Researcher: The target is a phage integrase from Rhodobacterales, and the site is a surface of helices and adjoining loops.

The target sequence is MPKVKARPKHHKAMDWRCVPAFYADLKARNAMAAKALMFTCLTGSRTGEVLGLRWEEIDLEAGLWTCPAIRMKTGDDHRVPLTDEMVAIIEPLRAMQSEFVFEGQKRNKPLSNMSMLMLLRRMQVEGVTVHGFRSTFRDWASAPHLVRSKHGARISGIRMWQRHLTTMAS

The starting minibinder, of 85 residues, is ESREERAEFLGLKLEDFGYFVEFIEILLEQGLTKEEARENYEDLKEPYEYKVRRLERFPRLKEKFRGVMERTRELLERLREVIEQ

A model of the two together, with the target as the first chain:
């Protein structure tokens, strides 16, 4: 009997119209993987950037997450504004006194990508990968109904996206 | 950190731990090589033992996650059997 190995596939993305209900479901769960996946949805960041998020990268006073150049494929620092929703997810985790924001099963080790994938399976979300939420954000940002200003389009887009996620489910 | 905060954080880790246990059970049913079984055994054993010790101080969590911990102990035994075949 031959072994069937799953081949790597293109990242399947959730339809952005479905994300608010999905996000509300995540918010109702009490698991670290749910918190990390909420953060991924809110930012559209790559899986490795979120799972490797360290407290030293977070400036709660300035409201800024700076992913240092060494962790980026581009080789440049990447700055993401910390919205109120993002802060509400991570700030309580500060008391764990871990090196990582989303600590995994071992002390000072990050949460694994497998935890997030198994959460998606338990939620009966099929055909979607964690990385695919980056594409979901881009699809929403590219939709014809959206108007981008000349200034701060990227930052404004993130705030509009997060408003979509947090308000449209109700 | 308060006792309530420590219980909350342990609960978050235990939920995620349950996801790992479920995943490894699925892999074992599909078939694991000796090397794969060894890797999963080593990754699961230390976190399991730590949680058993931690749960002694948190009776509500111990009861809530009793099934997960029993399944994990059985899973570790099954993985060892594959390693030693």
């Amino acid at each position: 009997m031959p072994k069937v190995k799953a081949r790597p596939k293109h990242h399947k993305a959730m339809d952005w119209r479905c994300v608010p209900a999905f996000y509300a479901d995540l918010k109702a769960r009490n698991a670290m993987a749910a918190k990390a996946l909420m953060f991924t949805c809110l930012t559209g960041s790559r899986t490795g950037e979120v799972l490797g998020l360290r407290w030293e990268e977070i400036d709660l006073e300035a409201g800024l997450w700076t992913c240092p150049a060494i962790r980026m494929k581009t080789g440049d620092d990447h700055r993401v504004p910390l919205t109120d929703e993002m802060v509400a997810i991570i700030e309580p985790l500060r008391a764990m006194q871990s090196e990582f924001v989303f600590e995994g099963q071992k002390r000072n080790k990050p949460l694994s990508n497998m935890s997030m994938l198994m959460l998606l399976r338990r939620m009966q979300v099929e055909g979607v990968t964690v990385h695919g939420f980056r594409s979901t954000f881009r699809d929403w940002a590219s939709a014809p109904h959206l108007v981008r200003s000349k200034h701060g389009a990227r930052i404004s887009g993130i705030r509009m996206w997060q408003r979509h996620l947090t308000t449209m489910a109700s | 950190e308060s006792r309530e905060e420590r219980a909350e954080f342990l609960g978050l880790k235990l939920e995620d731990f349950g996801y790992f246990v479920e995943f490894i059970e699925i892999l074992l049913e599909q078939g694991l090589t000796k090397e794969e079984a060894r890797e999963n055994y080593e990754d699961l054993k230390e976190p399991y033992e730590y949680k058993v010790r931690r749960l002694e101080r948190f009776p509500r969590l111990k009861e809530k996650f009793r099934g997960v911990m029993e399944r994990t102990r059985e899973l570790l035994e099954r993985l060892r059997e594959v390693i030693e075949q």

Modeller: Every structure here is a computational estimate, as is every gain, loss or tie; none is measured.

Researcher: The first trial is p.Ile26Phe, in the binder's first helix. How does it fare?

Modeller: It scores below the start, which remains the running best. Neither design docks reliably, so contacts cannot explain the drop.

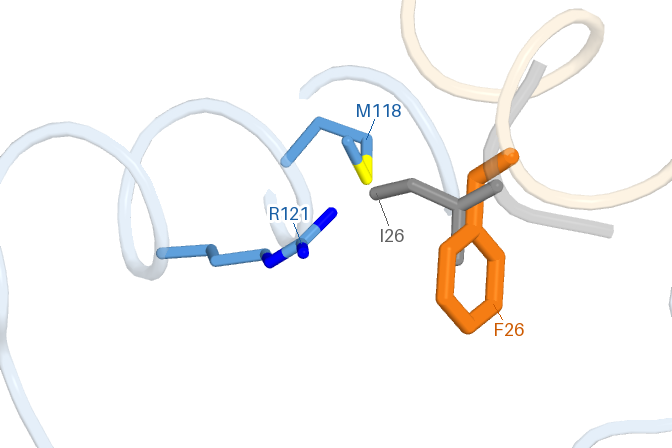
Binder replacement p.Ile26Phe with target Met118 and Arg121, the old side chain gray, the new one orange and target residues blue. Dashes in these pictures mark polar contacts in a single prediction; the text counts only contacts that most of the models share.

Researcher: What about p.Lys13Leu in the first helix, with p.Pro47Trp in the second?

Modeller: The pair scores level with the start. With both hydrophobic replacements, the binder's placement stays uncertain.

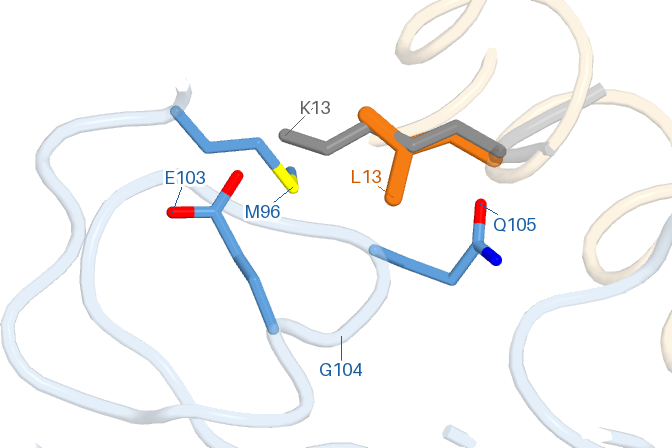
Replacement p.Lys13Leu with target Glu103, Gly104 and Gln105.

Researcher: And p.Lys13His with p.Glu22Leu, both in the first helix?

Modeller: Below the start. Both remove a charge, but there is no dependable interface to interpret.

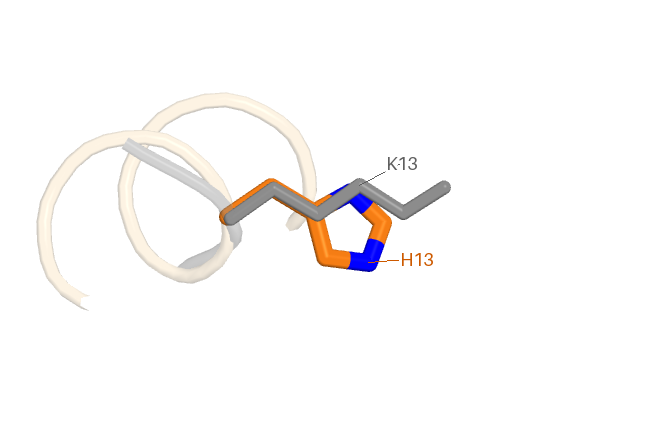
Replacement p.Lys13His, the old binder overlaid on the new pose, with no target residue near enough to draw.

Researcher: In the same helix, p.Phe17Arg with p.Phe20Ser?

Modeller: This trial also scores below the start. Aromatic rings give way to polar groups, and docking remains unresolved, so the cause is unclear.

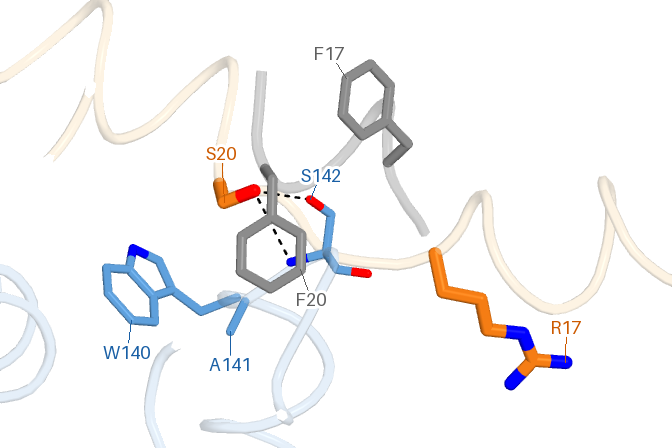
Replacements p.Phe17Arg and p.Phe20Ser with target Trp140, Ala141 and Ser142, the old binder overlaid on the new pose.

Researcher: What of p.Glu1Met, in the N-terminal loop, with p.Asp16Ala in the first helix?

Modeller: They score below the start. Two carboxylates go, again without a trustworthy pose to show what they touch.

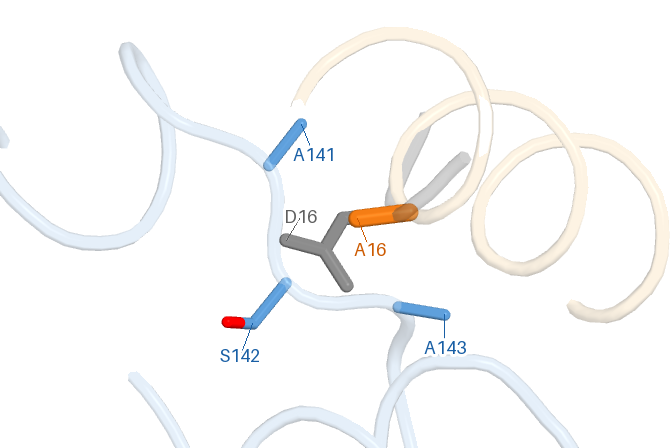
Replacement p.Asp16Ala with target Ala141, Ser142 and Ala143, the old binder overlaid on the new pose.

Researcher: And p.Leu12Tyr in the first helix, with p.Asn40Phe in the second?

Modeller: That scores above the start and becomes the running best. The binder now takes a defined position, with its Tyr12 against target Asn30, Met32, Lys35 and Leu93, a mixed patch that may suit a ring with a polar tip. Binder Phe40 makes no consistent contact, but the replacements arrive together, so neither earns sole credit.

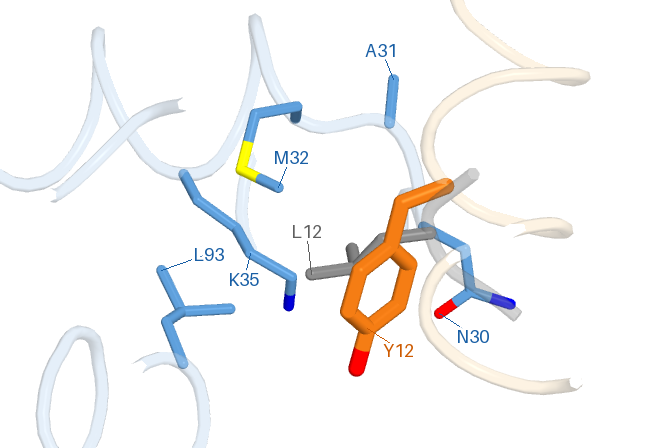
Replacement p.Leu12Tyr with target Asn30, Met32, Lys35 and Leu93.

Researcher: On that design, what do p.Glu1Met and p.Phe17Leu do?

Modeller: They score far above the running best, and both are carried forward. As before, binder position 1 touches target Ala95, and position 17 target Gln105. The new contacts lie elsewhere: binder Tyr19 and Ile26 meet target Met118, and binder Phe23 meets target Leu117. The pair may help the first helix settle onto this hydrophobic patch.

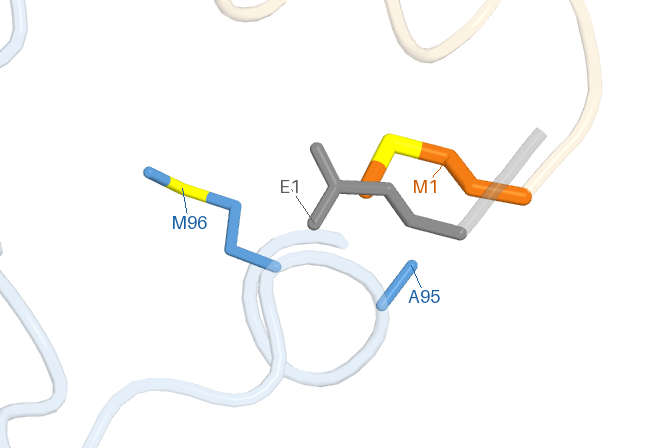
Replacement p.Glu1Met with target Ala95 and Met96.

Researcher: How does p.Asp16Phe do alone?

Modeller: Far below the running best. Binder Asp16 nestles against target Ala31, Met32 and Leu111 and hydrogen-bonds to the backbone of Met32 and Ala33. A bulky phenyl ring cannot make those bonds, which probably explains why reliable docking disappears.

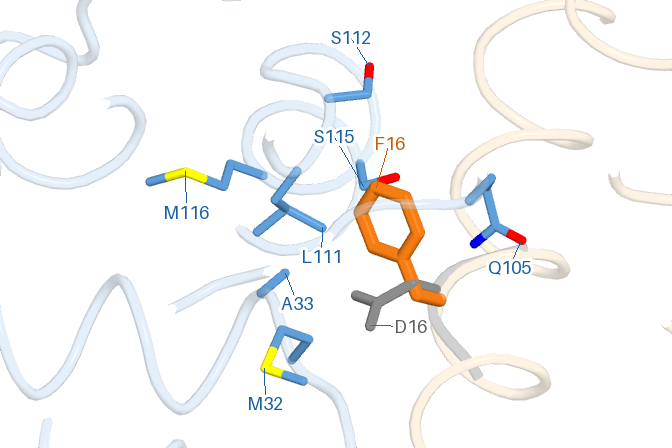
Replacement p.Asp16Phe with target Met32, Ala33 and Leu111, the variant overlaid on the earlier pose.

Researcher: And p.Tyr12Met with p.Ile26Phe?

Modeller: They score about level, so the running best stands. Binder Met12 keeps target Asn30 and Lys35, exchanging Met32 for Ala31 and Leu93. Binder Phe26 only grazes target Arg121, whereas Ile26 rests on target Met118, and binder Phe9 loses target Pro92. These shifts may be minor or may offset each other.

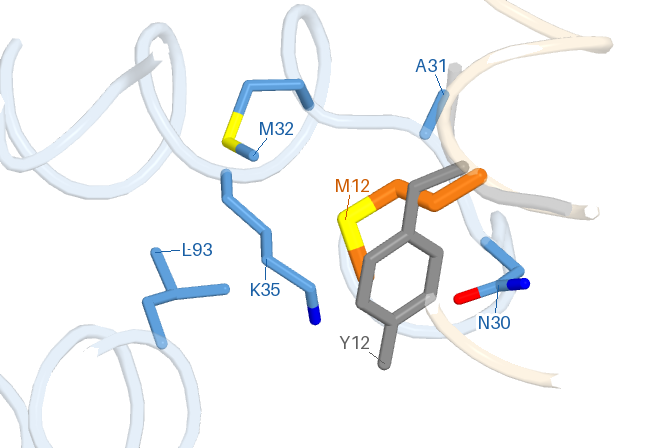
Replacement p.Tyr12Met with target Asn30, Ala31, Lys35 and Leu93.

Researcher: What happens with p.Phe20His and p.Pro47Gln?

Modeller: The design scores far below the running best. The binder shifts, and its position 20 moves from target Ser112 and Met114 to Met118, while position 47 stays against target Gln105. Binder Met1 gains target Met96, and binder Glu46 forms a salt bridge with target Lys106. However, binder Phe9, Tyr12 and Asp16 lose target Pro92, Met32 and Leu111, respectively. Those losses may dominate, though either replacement could be responsible.

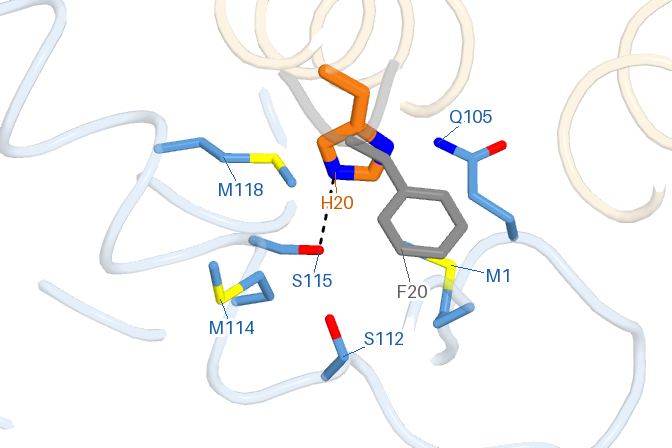
Replacement p.Phe20His with target Ser112, Met114 and Met118.

Researcher: And p.Leu10Ile with p.Asp16Ile, in the first helix?

Modeller: Far below the running best, too. The pose becomes uncertain. Binder Leu10 has no consistent target contact, while isoleucine at 16 cannot supply aspartate's hydrogen bonds. That loss is the likelier cause, although this trial does not isolate it.

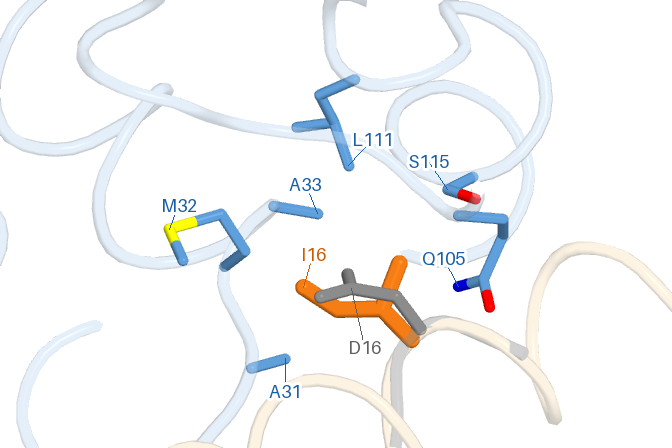
Replacement p.Asp16Ile with target Ala31, Met32 and Ala33, the variant overlaid on the earlier pose.

Researcher: What about p.Glu5Tyr and p.Gln30Glu, at opposite ends of that helix?

Modeller: They score much like the running best and are not kept. Binder position 5 loses a glancing touch with target Ala95. Binder Glu30, unlike the uninvolved glutamine, forms a salt bridge with target Arg134, which binder Leu27, Gly31 and Glu36 also reach. The added contacts bring no evident benefit.

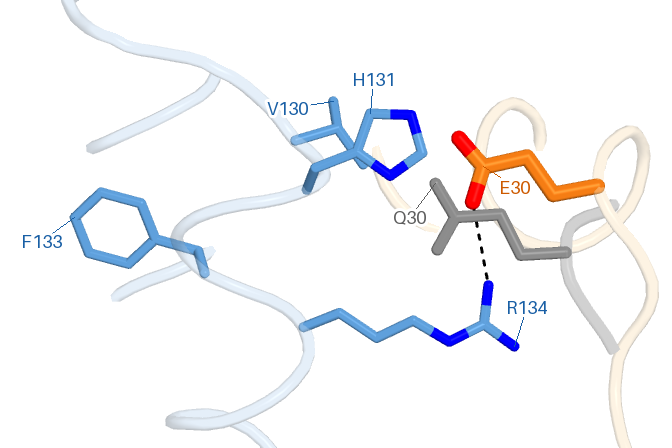
Replacement p.Gln30Glu with target Val130, Phe133 and Arg134.

Researcher: And p.Met1Ile with p.Tyr12Ala?

Modeller: Roughly a tie, leaving the running best unchanged. Binder Ile1 still touches target Ala95. Binder Ala12 keeps target Asn30 and Met32, trading Lys35 for Ala31. Binder Glu8 adds a backbone hydrogen bond to target Asn30, and binder Lys13 meets target Gly104. The tyrosine ring seems dispensable in this setting.

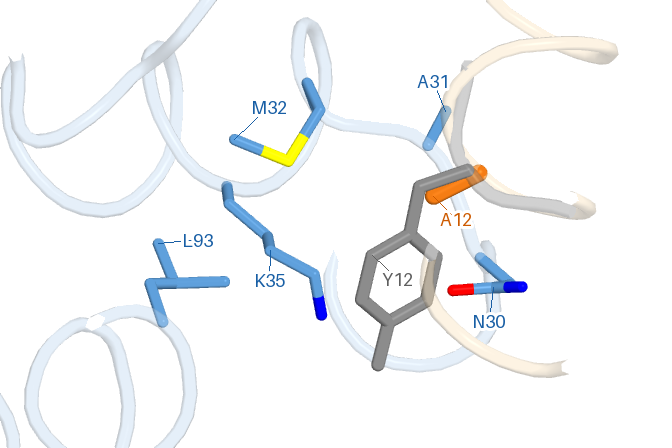
Replacement p.Tyr12Ala with target Asn30, Ala31, Met32 and Lys35.

Researcher: In the second helix, p.Glu35Met with p.Glu36Ile?

Modeller: This pair scores below the running best. Neither position consistently touches the target before or after, so the contacts offer no explanation.

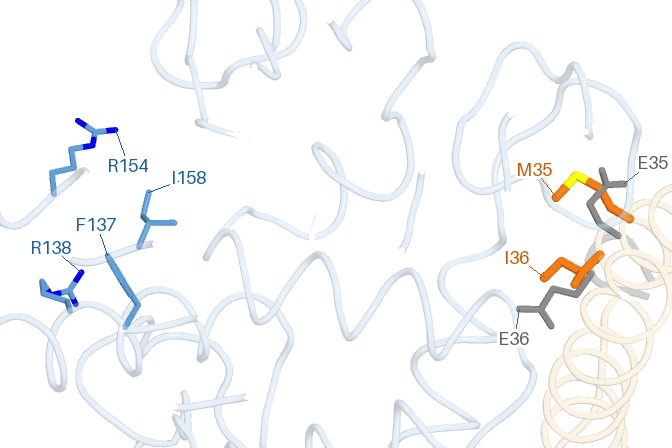
Replacements p.Glu35Met and p.Glu36Ile with target Phe137, Arg138, Arg154 and Ile158.

Researcher: How does p.Phe20Glu fare?

Modeller: It scores above the running best and takes its place. The phenylalanine lies against target Ser112 and Met114; the glutamate instead hydrogen-bonds to target Gln105 and touches Ser115. Binder Asp16 gains a hydrogen bond to that serine and binder Ile24 reaches target Met114, while binder Leu17 leaves target Gln105. Glutamate's reach and hydrogen-bond acceptors may suit these polar neighbours. Polarity alone may not suffice, since serine and histidine here both belong to lower-scoring pairs.

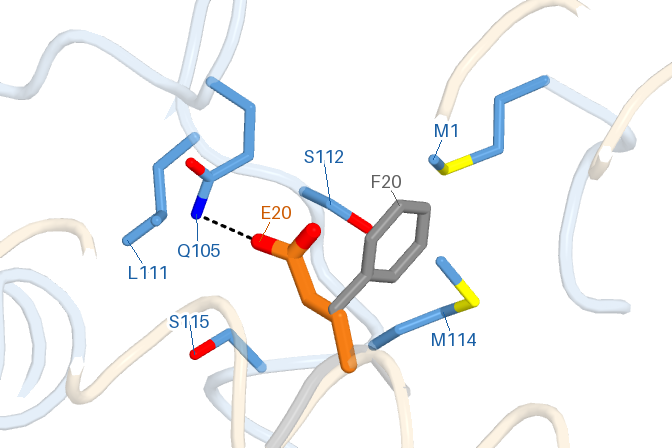
Replacement p.Phe20Glu with target Gln105, Ser112, Met114 and Ser115.

Researcher: And p.Lys13Asn with p.Asp16Glu?

Modeller: Together they score far below the new running best. Docking is no longer reliable. Binder Lys13 forms a salt bridge with target Glu103 and hydrogen-bonds to the backbone of Gly104; asparagine is shorter and neutral. Glutamate at binder position 16 keeps the charge but may be too long for the bonds to target Met32, Ala33 and Ser115. Either replacement, or both, could account for the fall.

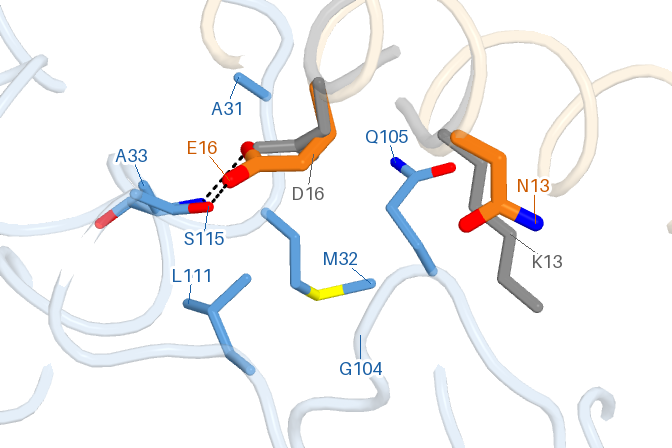
Replacements p.Lys13Asn and p.Asp16Glu with target Met32, Ala33, Gly104 and Ser115.

Researcher: What does p.Glu22Lys do?

Modeller: It scores below the running best. Both side chains touch target Met118, but lysine forfeits the salt bridge with target Arg122, and binder Ile26 loses target Arg121. A positive charge probably sits poorly beside these arginines.

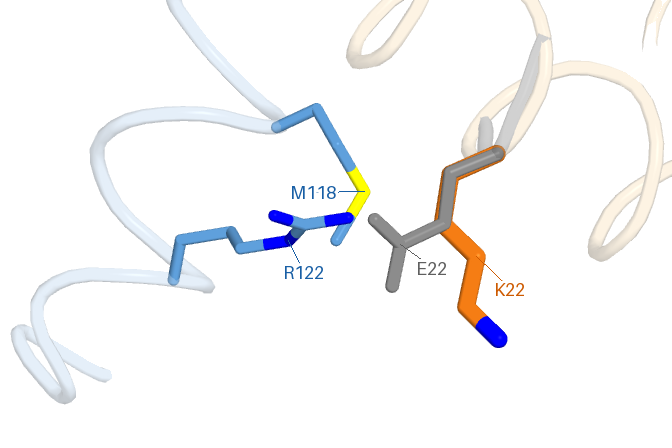
Replacement p.Glu22Lys with target Met118 and Arg122.

Researcher: And p.Glu39Ile, in the second helix?

Modeller: It scores on a par with the running best and is not kept. Binder Glu39 touches target Met1 and Pro2, whereas isoleucine meets target Phe137 and Ala141. Binder Phe23, Ile26 and Leu27 gain target Phe133, Val130 and Arg134, respectively, and Ile26 loses target Arg121. This looks like an even exchange of packing.

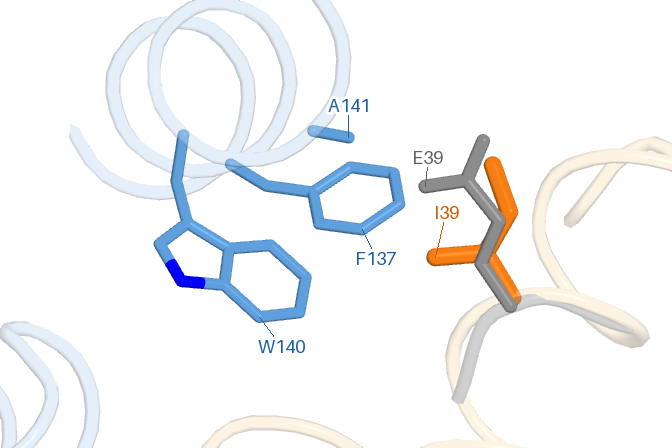
Replacement p.Glu39Ile with target Phe137, Trp140 and Ala141, the old binder overlaid on the new pose.

Researcher: Which design is best overall?

Modeller: The one carrying p.Glu1Met, p.Leu12Tyr, p.Phe17Leu, p.Phe20Glu and p.Asn40Phe. It scores far above the start, with a confidently predicted interface.

Its sequence is MSREERAEFLGYKLEDLGYEVEFIEILLEQGLTKEEAREFYEDLKEPYEYKVRRLERFPRLKEKFRGVMERTRELLERLREVIEQ

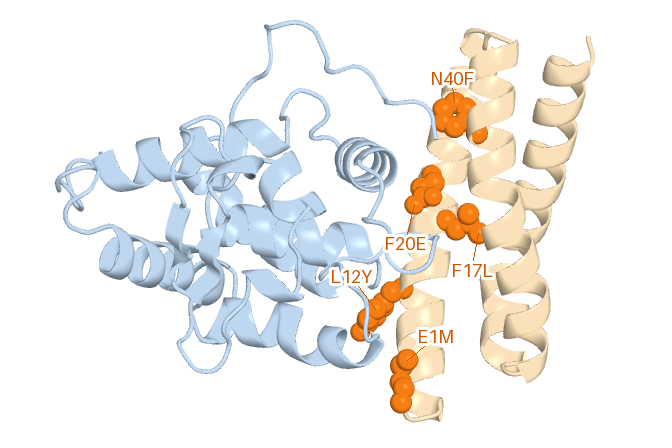
The whole final complex, target pale blue and binder pale orange, with side chains that differ from the start as orange spheres.

Researcher: What does this target want from a binder?

Modeller: The predictions favor a first helix that combines precise polar contacts with hydrophobic packing. Single replacements give the clearest evidence: a short aspartate at binder position 16 for the backbone of target Met32 and Ala33, glutamate at 20 for target Gln105, and glutamate at 22 for target Arg122. Binder Lys13 pairs with target Glu103, though its contribution is not isolated.

In the modelled packing, binder Phe9 covers target Pro92 and Leu93, while binder Tyr19, Phe23, Ile24, Ile26 and Phe40 cover the patch around target Met114 and Met118. From the second helix, binder Asp43 adds a salt bridge with target Lys106. Binder positions 1 and 12 appear to tolerate different nonpolar side chains.

The predictions argue against bulky hydrophobic residues at 16, a positive charge at 22, and assuming that extra contacts around target Arg134 improve a design.